Student: A lone phenylalanine stands out in this site, on a helix beside two glutamates. The target is a helix-turn-helix transcriptional regulator from Paenibacillaceae, possibly just one domain of it, and the binder is an antibody Fv, numbered sequentially along each chain.

Target: MEKVNIETNFERLAEKHRLTQREKEILSYWMRDYDYKHIGILLGISHHTVKVHISRINLKLQVNSKASLILKLISA

Starting design: VH: EVQLVESGGGLVQPGGSLRLSCATSGYTSIFNFFHWMRQAPGKGLEWVAGINLLTLSTSHNQRFMDRFTISVDKSTSTAYMQMNSLRAEDTAVYYCARDNVGLFSKRMFALAVWGQGTLVTVSS VL: DIQMTQSPSSLSASVGDRVTITCRASQDVSKFVNWYQQKPGKAPKLLIYYTDNLESGVPSRFSGSGSGTDYTLTISSLQPEDFATYYCQQLYSTLLTFGQGTKVEIK

Backbone model:
Amino acid sequence: MEKVNIETNFERLAEKHRLTQREKEILSYWMRDYDYKHIGILLGISHHTVKVHISRINLKLQVNSKASLILKLISA
Amino acid sequence: EVQLVESGGGLVQPGGSLRLSCATSGYTSIFNFFHWMRQAPGKGLEWVAGINLLTLSTSHNQRFMDRFTISVDKSTSTAYMQMNSLRAEDTAVYYCARDNVGLFSKRMFALAVWGQGTLVTVSS
Amino acid sequence: DIQMTQSPSSLSASVGDRVTITCRASQDVSKFVNWYQQKPGKAPKLLIYYTDNLESGVPSRFSGSGSGTDYTLTISSLQPEDFATYYCQQLYSTLLTFGQGTKVEIK
Repeated sequence: MEKVNIETNFERLAEKHRLTQREKEILSYWMRDYDYKHIGILLGISHHTVKVHISRINLKLQVNSKASLILKLISA
Repeated sequence: EVQLVESGGGLVQPGGSLRLSCATSGYTSIFNFFHWMRQAPGKGLEWVAGINLLTLSTSHNQRFMDRFTISVDKSTSTAYMQMNSLRAEDTAVYYCARDNVGLFSKRMFALAVWGQGTLVTVSS
Repeated sequence: DIQMTQSPSSLSASVGDRVTITCRASQDVSKFVNWYQQKPGKAPKLLIYYTDNLESGVPSRFSGSGSGTDYTLTISSLQPEDFATYYCQQLYSTLLTFGQGTKVEIK
């Protein structure tokens, strides 16, 4: 059974798709199932801004759901 | 197993400076946070500062008015805290601690790994 | 800053007693509360994370509960080795805060 190395996949995808530092930070919380409001509190920004960042992350990573995002991180 | 070892404590005069080190042995994840806490003799735990290893962004307890700054050297897996303008009330045992984050869990900031502490004494 | 207010500040109890320690946050922390045990001369030890998850190696007599602003640590049957100071800690923000601590003494 293959071991999944999520850290390596995270770094590789972030580099390949040129995620900004803020996008990396948001992705790290989003994949842990923090909601928009809580991510906004952690980063000191509005939850509307968080939604915009998540939309841009989804576009860059060519995914359209949290499930497909997580599958991409697992399988990358 | 992961271990944290603090060093750099000691006796210093008021107004002086110290740099504390927290060396990590064992695995460190890009998703980990390092934190410094302190505990004055007979008193409770107080959070001082934290650093996100992914982005190197920092957070600080405003009570210390930027006198203490946290940093990390990823290549040596060592966290630091620079302490300036020290006062007698800064006398405490200083602990470094790290979360032991698992993917898909809310263990972030759950301080599962602590060092043994390093004593800082500020006296005239 | 999110303040964490613990009560009581100290208590005395007998072996076998049920002990309850409470922690109130100054705002809703959405279950992002941890509990630590500290024995004299030692570093704190994580007991419970995210309100009610028991850390590996922690005896099952320890449990946590709560939501919103009110959180509780319970020791179902106090043992002599449970003599210690207990701290709650919020992690809802990156500005971590601890409660003032509760010293548990064995009668």

Tutor: That phenylalanine is the target's F10. Every structure and binding change here comes from a computational prediction, with nothing measured in the lab. I call the binder's residues heavy or light; all others are the target's.

Student: How would heavy F33->Y/light Y92->F change engagement with the target?

Tutor: Predicted engagement stays about the same. Heavy Y33 hydrogen-bonds to Y29, which the phenylalanine only grazes. Light F92 still lies against H38 and I41 and keeps its backbone hydrogen bond to H38, so the hydroxyl there seems dispensable. The starting sequence remains the working design.

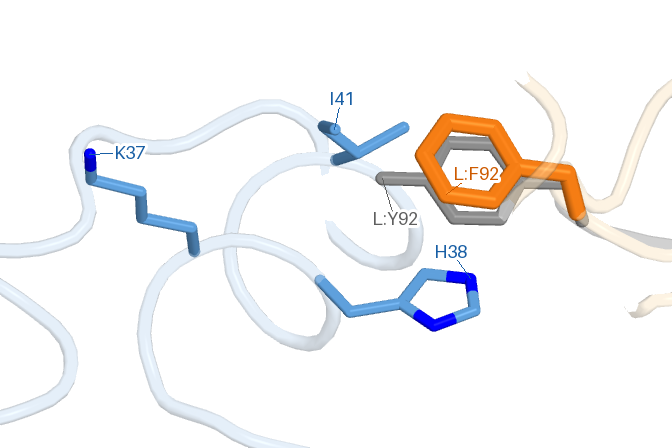
Light Y92->F near target H38 and I41, with the old side chain gray, the new one orange and target residues blue. Each close-up shows one of several predicted models, with close polar atoms joined by dashes; the text follows the consensus of the predictions, so the two can differ.

Student: Any binding benefit from heavy L54->F/light S93->E?

Tutor: None, it is a predicted liability, so we drop it. In CDR-H2, heavy F54 meets F10 and K24 just as leucine does. Light E93 touches G44, whereas serine brushes I41 and L42. The contacts don't clearly explain the decline.

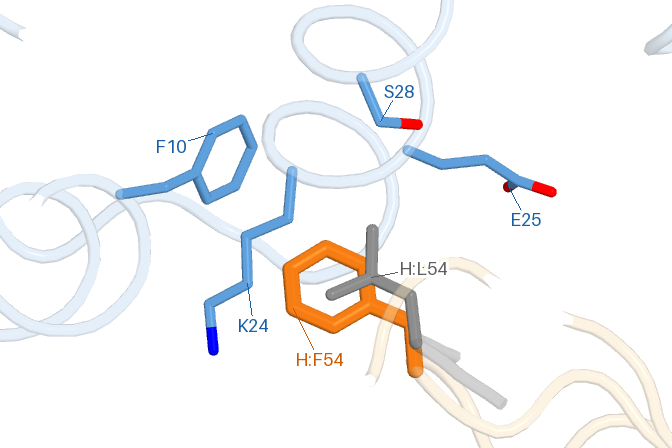
Heavy L54->F with target F10, K24, E25 and S28.

Student: Does light F32->Y/light L91->V give the target a stronger partner?

Tutor: Yes, a stronger one in the model, and it becomes the working design. In CDR-L1, light Y32 keeps the ring contacts with Y34 and H38, and its hydroxyl allows a hydrogen bond to H38. Light 91 has no lasting target contact either way. Elsewhere, heavy K106 gains a hydrogen bond to the D33 backbone, while heavy S57 loses its bond to E25. The hydroxyl may help, but it isn't tested alone.

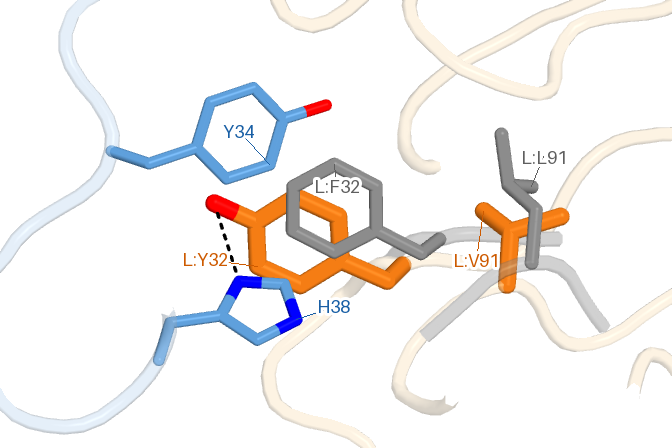
Light F32->Y/light L91->V with target Y34 and H38.

Student: Is heavy F31->Y/heavy G102->R worth synthesizing for tighter binding?

Tutor: No, it is expected to bind worse. In CDR-H1, heavy F31 nestles among E7, F10, S28 and M31; tyrosine gives up E7 and M31 and picks up E11. Heavy I30 also loses E7, and heavy L54 loses F10. Heavy R102, like the glycine, hardly reaches R32. The hydroxyl may unsettle this cluster, despite new backbone hydrogen bonds elsewhere.

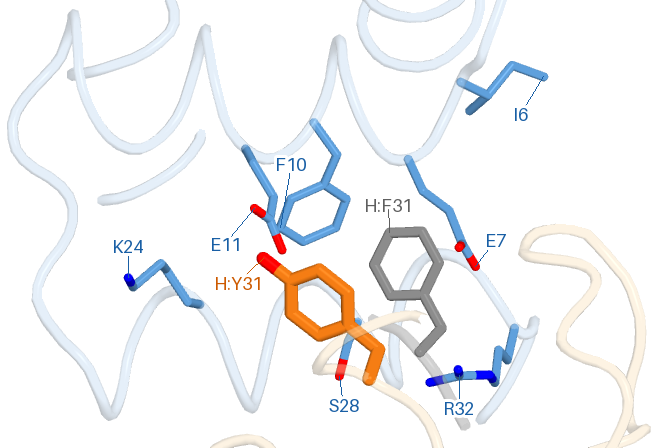
Heavy F31->Y with target E7, F10, E11, S28 and R32.

Student: What does heavy F33->V/light Y92->K do to engagement?

Tutor: It weakens sharply in the prediction. Heavy V33 falls short of Y29, which the phenylalanine rests against. Light K92 keeps the backbone bond to H38 but loses the tyrosine's packing with H38 and I41. Swapping one ring for another is tolerated at these positions, so removing the rings is the likely cost.

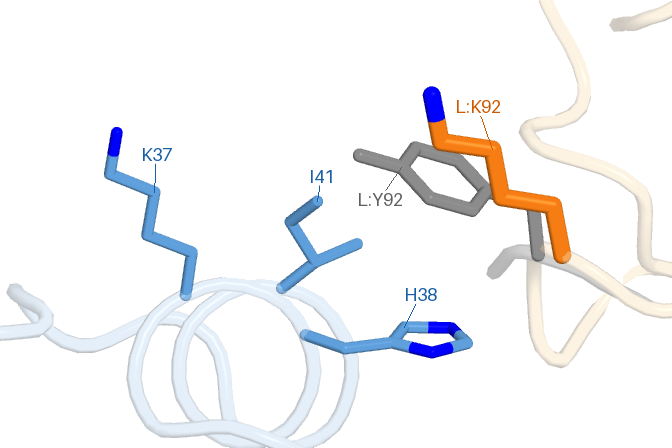
Light Y92->K with target K37, H38 and I41.

Student: Is anything gained from heavy S29->N/heavy T55->D?

Tutor: No, modelled binding suffers. Heavy N29 loses serine's hydrogen bond to E7. Heavy D55 still touches E25, but now sets one negative charge beside another, which probably repels. Heavy F31 also slips off S28 and M31.

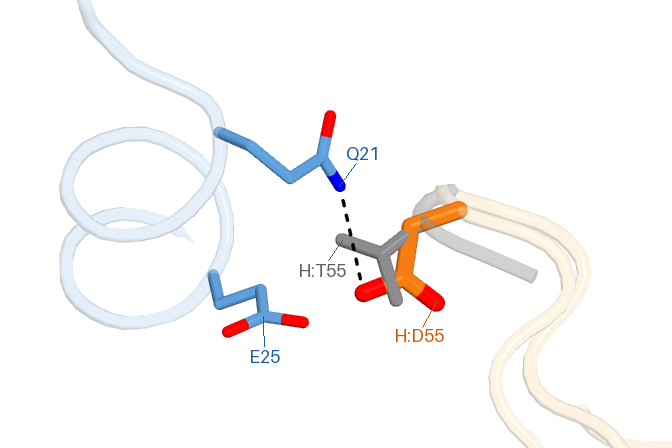
Heavy T55->D with target Q21 and E25.

Student: Would light V91->T/light T94->R make a stronger partner?

Tutor: No, the model finds an equivalent one, and the working design stands. Light 91 still has no stable hold on the target. In CDR-L3, light R94 leans on L42, which threonine only skims. Heavy N52 and S57 gain hydrogen bonds to E25, but the bonds to D33 and from light Y32 to H38 disappear, so the changes may cancel.

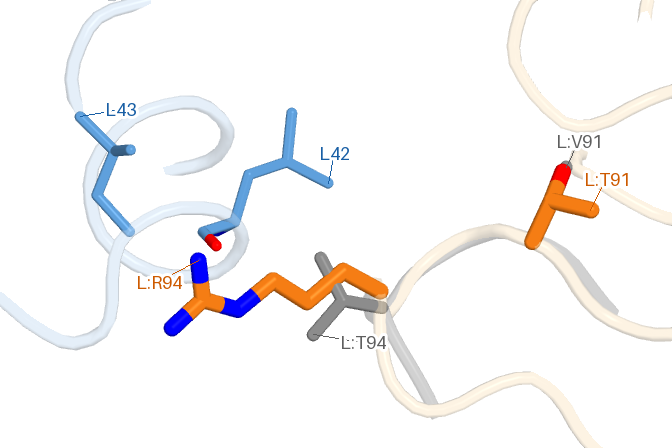
Light V91->T/light T94->R with target L42 and L43.

Student: If I want tighter binding, should I make heavy G102->D/light Y92->D?

Tutor: No, the prediction is for weaker binding. Heavy D102 stays at the fringe of R32 and forms no salt bridge. Light D92 hydrogen-bonds to H38 but gives up the packing with H38 and I41. A polar bond seems a poor substitute for the ring.

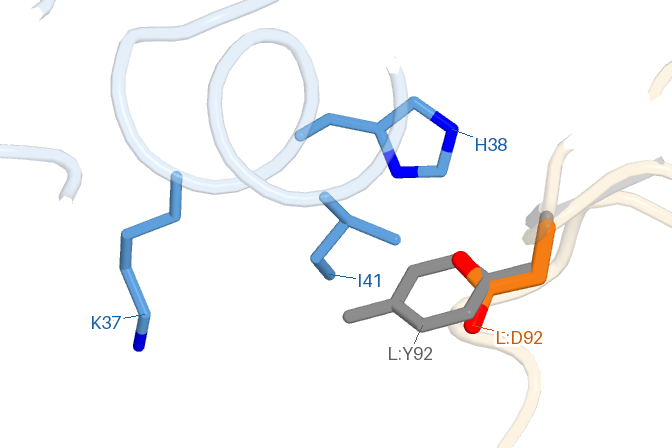
Light Y92->D with target K37, H38 and I41.

Student: How does engagement respond to heavy L54->D/heavy L103->V?

Tutor: Predicted engagement falls steeply, and the mutant cannot be placed reliably, so its contacts are unknown. In the working design, heavy L54 covers F10 and K24, while heavy L103 in CDR-H3 meets I6 and M31. Putting a charge on one greasy patch and shortening the reach to another could both hurt.

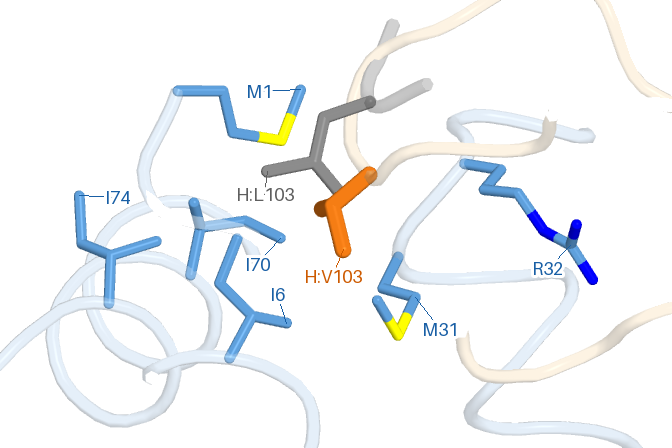
Heavy L103->V laid onto the working design's pose, with target I6, M31, I70 and I74.

Student: Does binding benefit from heavy S29->I/heavy L54->K?

Tutor: No, this is a severe predicted liability, again with no trustworthy binding arrangement. Isoleucine lacks the hydroxyl that heavy S29 offers E7. Lysine at heavy 54 would bring a positive charge near K24 and the nonpolar F10. Either explanation is only an inference from the working design.

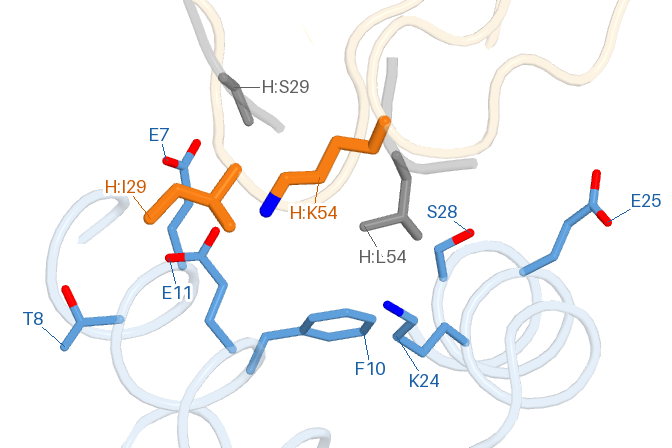
Heavy S29->I/heavy L54->K laid onto the working design's pose, with target E7, F10, K24 and E25.

Student: Does the target get a stronger partner in heavy I30->M/heavy T55->V?

Tutor: Yes, it is computed to be stronger, and this is now the working design. The longer, flexible heavy M30 keeps E7 and E11 and also reaches F10. Heavy V55 replaces threonine's hydroxyl with a methyl and touches Q21 as well as E25. Heavy S57 regains its bond to E25. The added packing plausibly outweighs losing the hydrogen bonds from heavy K106 to D33 and light Y32 to H38.

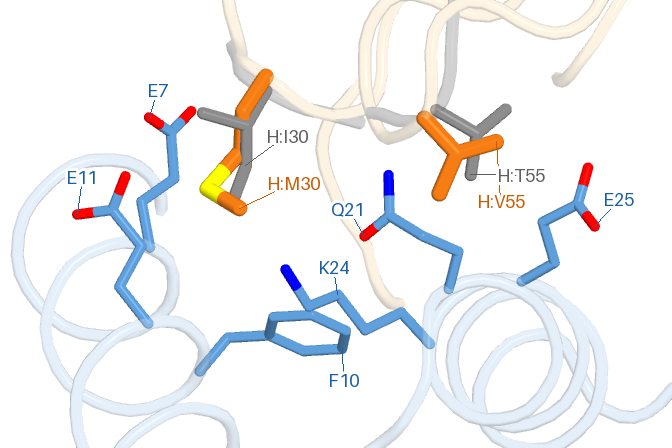
Heavy I30->M/heavy T55->V with target E7, F10, E11, Q21 and E25.

Student: Is heavy F31->I/heavy S105->T worth making?

Tutor: No, it is predicted to bind far worse. Heavy I31 contacts M31 and R32 instead of E7 and F10, and heavy S29 loses its bond to E7. Heavy T105, much like serine, stays peripheral. A salt bridge appears between heavy D99 and R32, but it apparently cannot make up for the looser hold on the helix carrying F10.

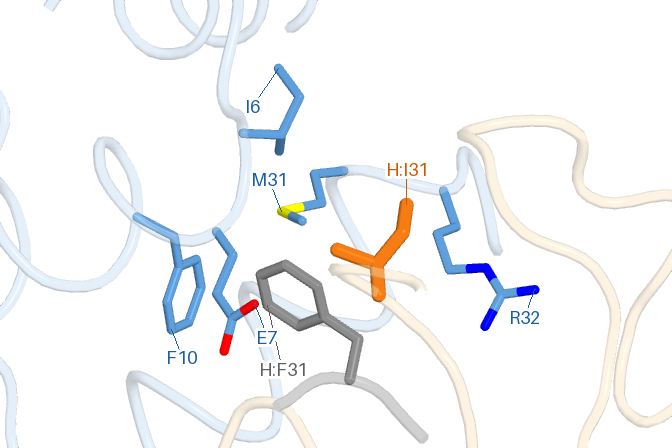
Heavy F31->I with target E7, F10, M31 and R32.

Student: How would heavy L54->Q/heavy L103->F affect engagement?

Tutor: Modelled engagement is much weaker. Heavy Q54 trades leucine's contacts with F10 and K24 for a hydrogen bond to S28. Heavy F103 keeps I6 and M31 and adds E7, and heavy K106 forms a salt bridge with D33. I suspect the lost packing at heavy 54, though the bulkier ring at heavy 103 could contribute.

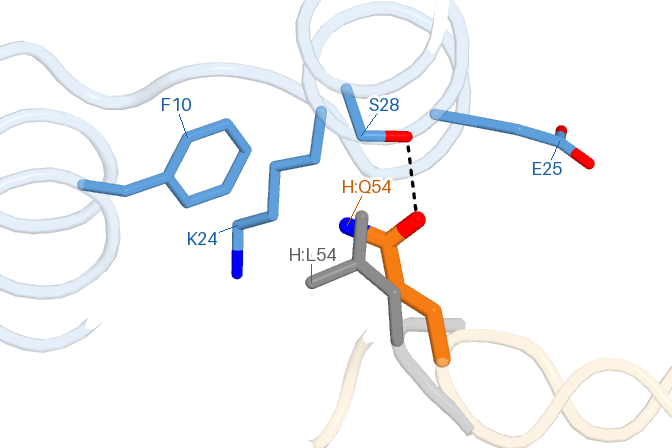
Heavy L54->Q with target F10, K24, E25 and S28.

Student: Any advantage in heavy M30->R/heavy V55->T?

Tutor: None, the model shows a large setback. Heavy R30 forms a salt bridge with E11 but leaves E7 and F10, and heavy T55 loses Q21. Once more, a new charge pair does not seem to repay lost packing.

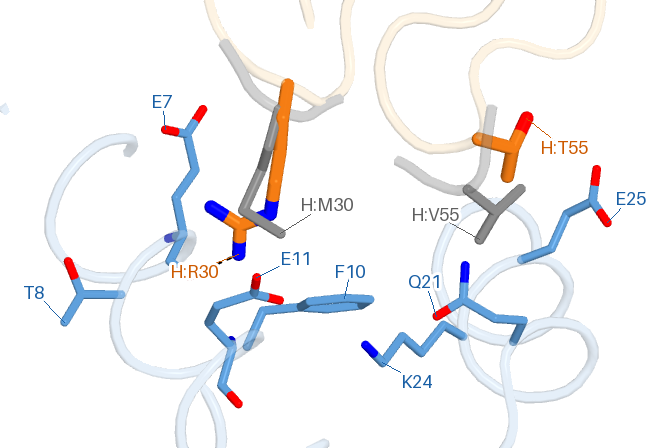
Heavy M30->R/heavy V55->T with target E7, F10, E11, Q21 and E25.

Student: Is heavy Y27->T/light Y32->L a stronger partner for the target?

Tutor: No, a weaker one by prediction. Heavy T27 appears too short to replace tyrosine's hydrogen bond to E7. Light L32 keeps H38 but loses Y34, and heavy M108 comes away from R32. Either missing tyrosine could be responsible.

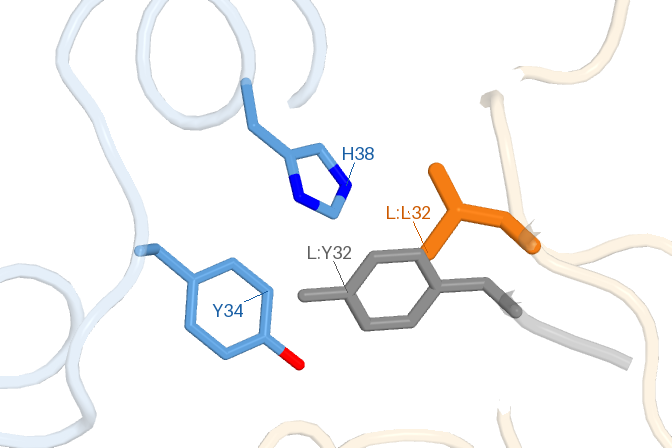
Light Y32->L with target Y34 and H38.

Student: Would heavy F109->N/light T94->P be worth synthesizing?

Tutor: Yes, likely so: predicted binding improves, and it becomes the working design. Heavy N109 gives up phenylalanine's contact with L42, but heavy M108 now reaches that residue. Light P94 sits against both I41 and L42, where threonine meets only L42. Proline's nonpolar ring may suit this patch and stiffen the loop, though the two mutations can't be separated.

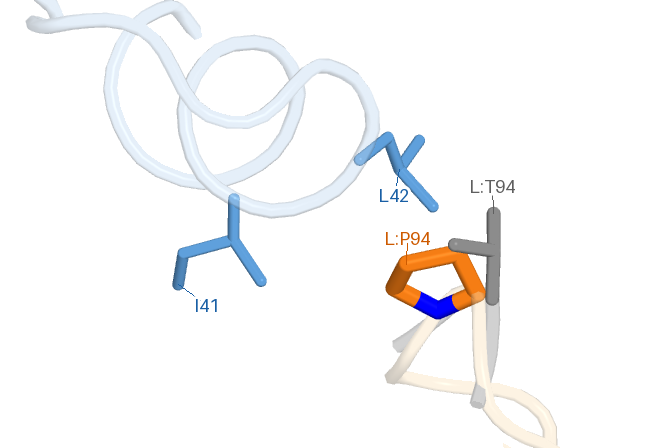
Light T94->P with target I41 and L42.

Student: Which design comes out best overall?

Tutor: This one, with heavy I30->M/T55->V/F109->N and light F32->Y/L91->V/T94->P. It is predicted to bind far better than the start, with a confidently modelled interface.

Final design: VH: EVQLVESGGGLVQPGGSLRLSCATSGYTSMFNFFHWMRQAPGKGLEWVAGINLLVLSTSHNQRFMDRFTISVDKSTSTAYMQMNSLRAEDTAVYYCARDNVGLFSKRMNALAVWGQGTLVTVSS VL: DIQMTQSPSSLSASVGDRVTITCRASQDVSKYVNWYQQKPGKAPKLLIYYTDNLESGVPSRFSGSGSGTDYTLTISSLQPEDFATYYCQQVYSPLLTFGQGTKVEIK

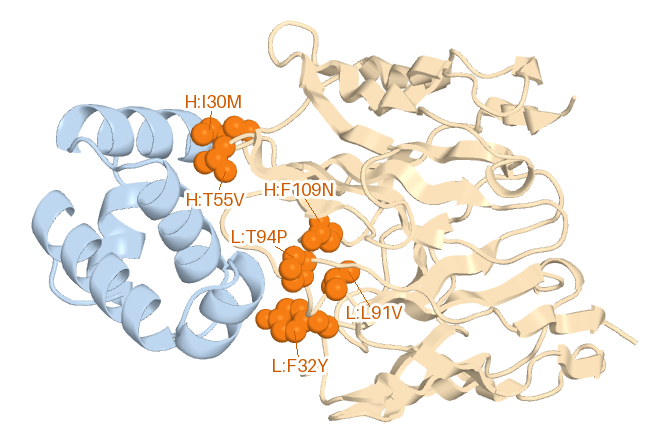
The whole final complex, with the target pale blue, the binder pale orange and side chains that differ from the start as orange spheres.

Student: So what does this target want from a binder?

Tutor: Since the mutations come in pairs, preferences at single positions are inferences. The predictions favor nonpolar cover around F10, from methionine at heavy 30, phenylalanine at heavy 31 and leucine at heavy 54. Beside that, they favor valine at heavy 55 against Q21 and E25, and hydroxyls at heavy 27 and 29 for E7. Heavy L103 and F104 cover I6 and M31, and heavy M108 spans Y29, R32, Y34 and L42, though the latter two heavy positions are never varied.

Aromatic rings are favored at heavy 33 against Y29, light 32 against Y34 and H38, and light 92 against H38 and I41, with proline at light 94 over I41 and L42.

The predictions argue against replacing those rings with nonaromatic side chains, putting an acid at heavy 55 beside E25, or changing heavy F31 or L54, even to similar residues. Above all, they discourage trading packing around F10 for a hydrogen bond or salt bridge.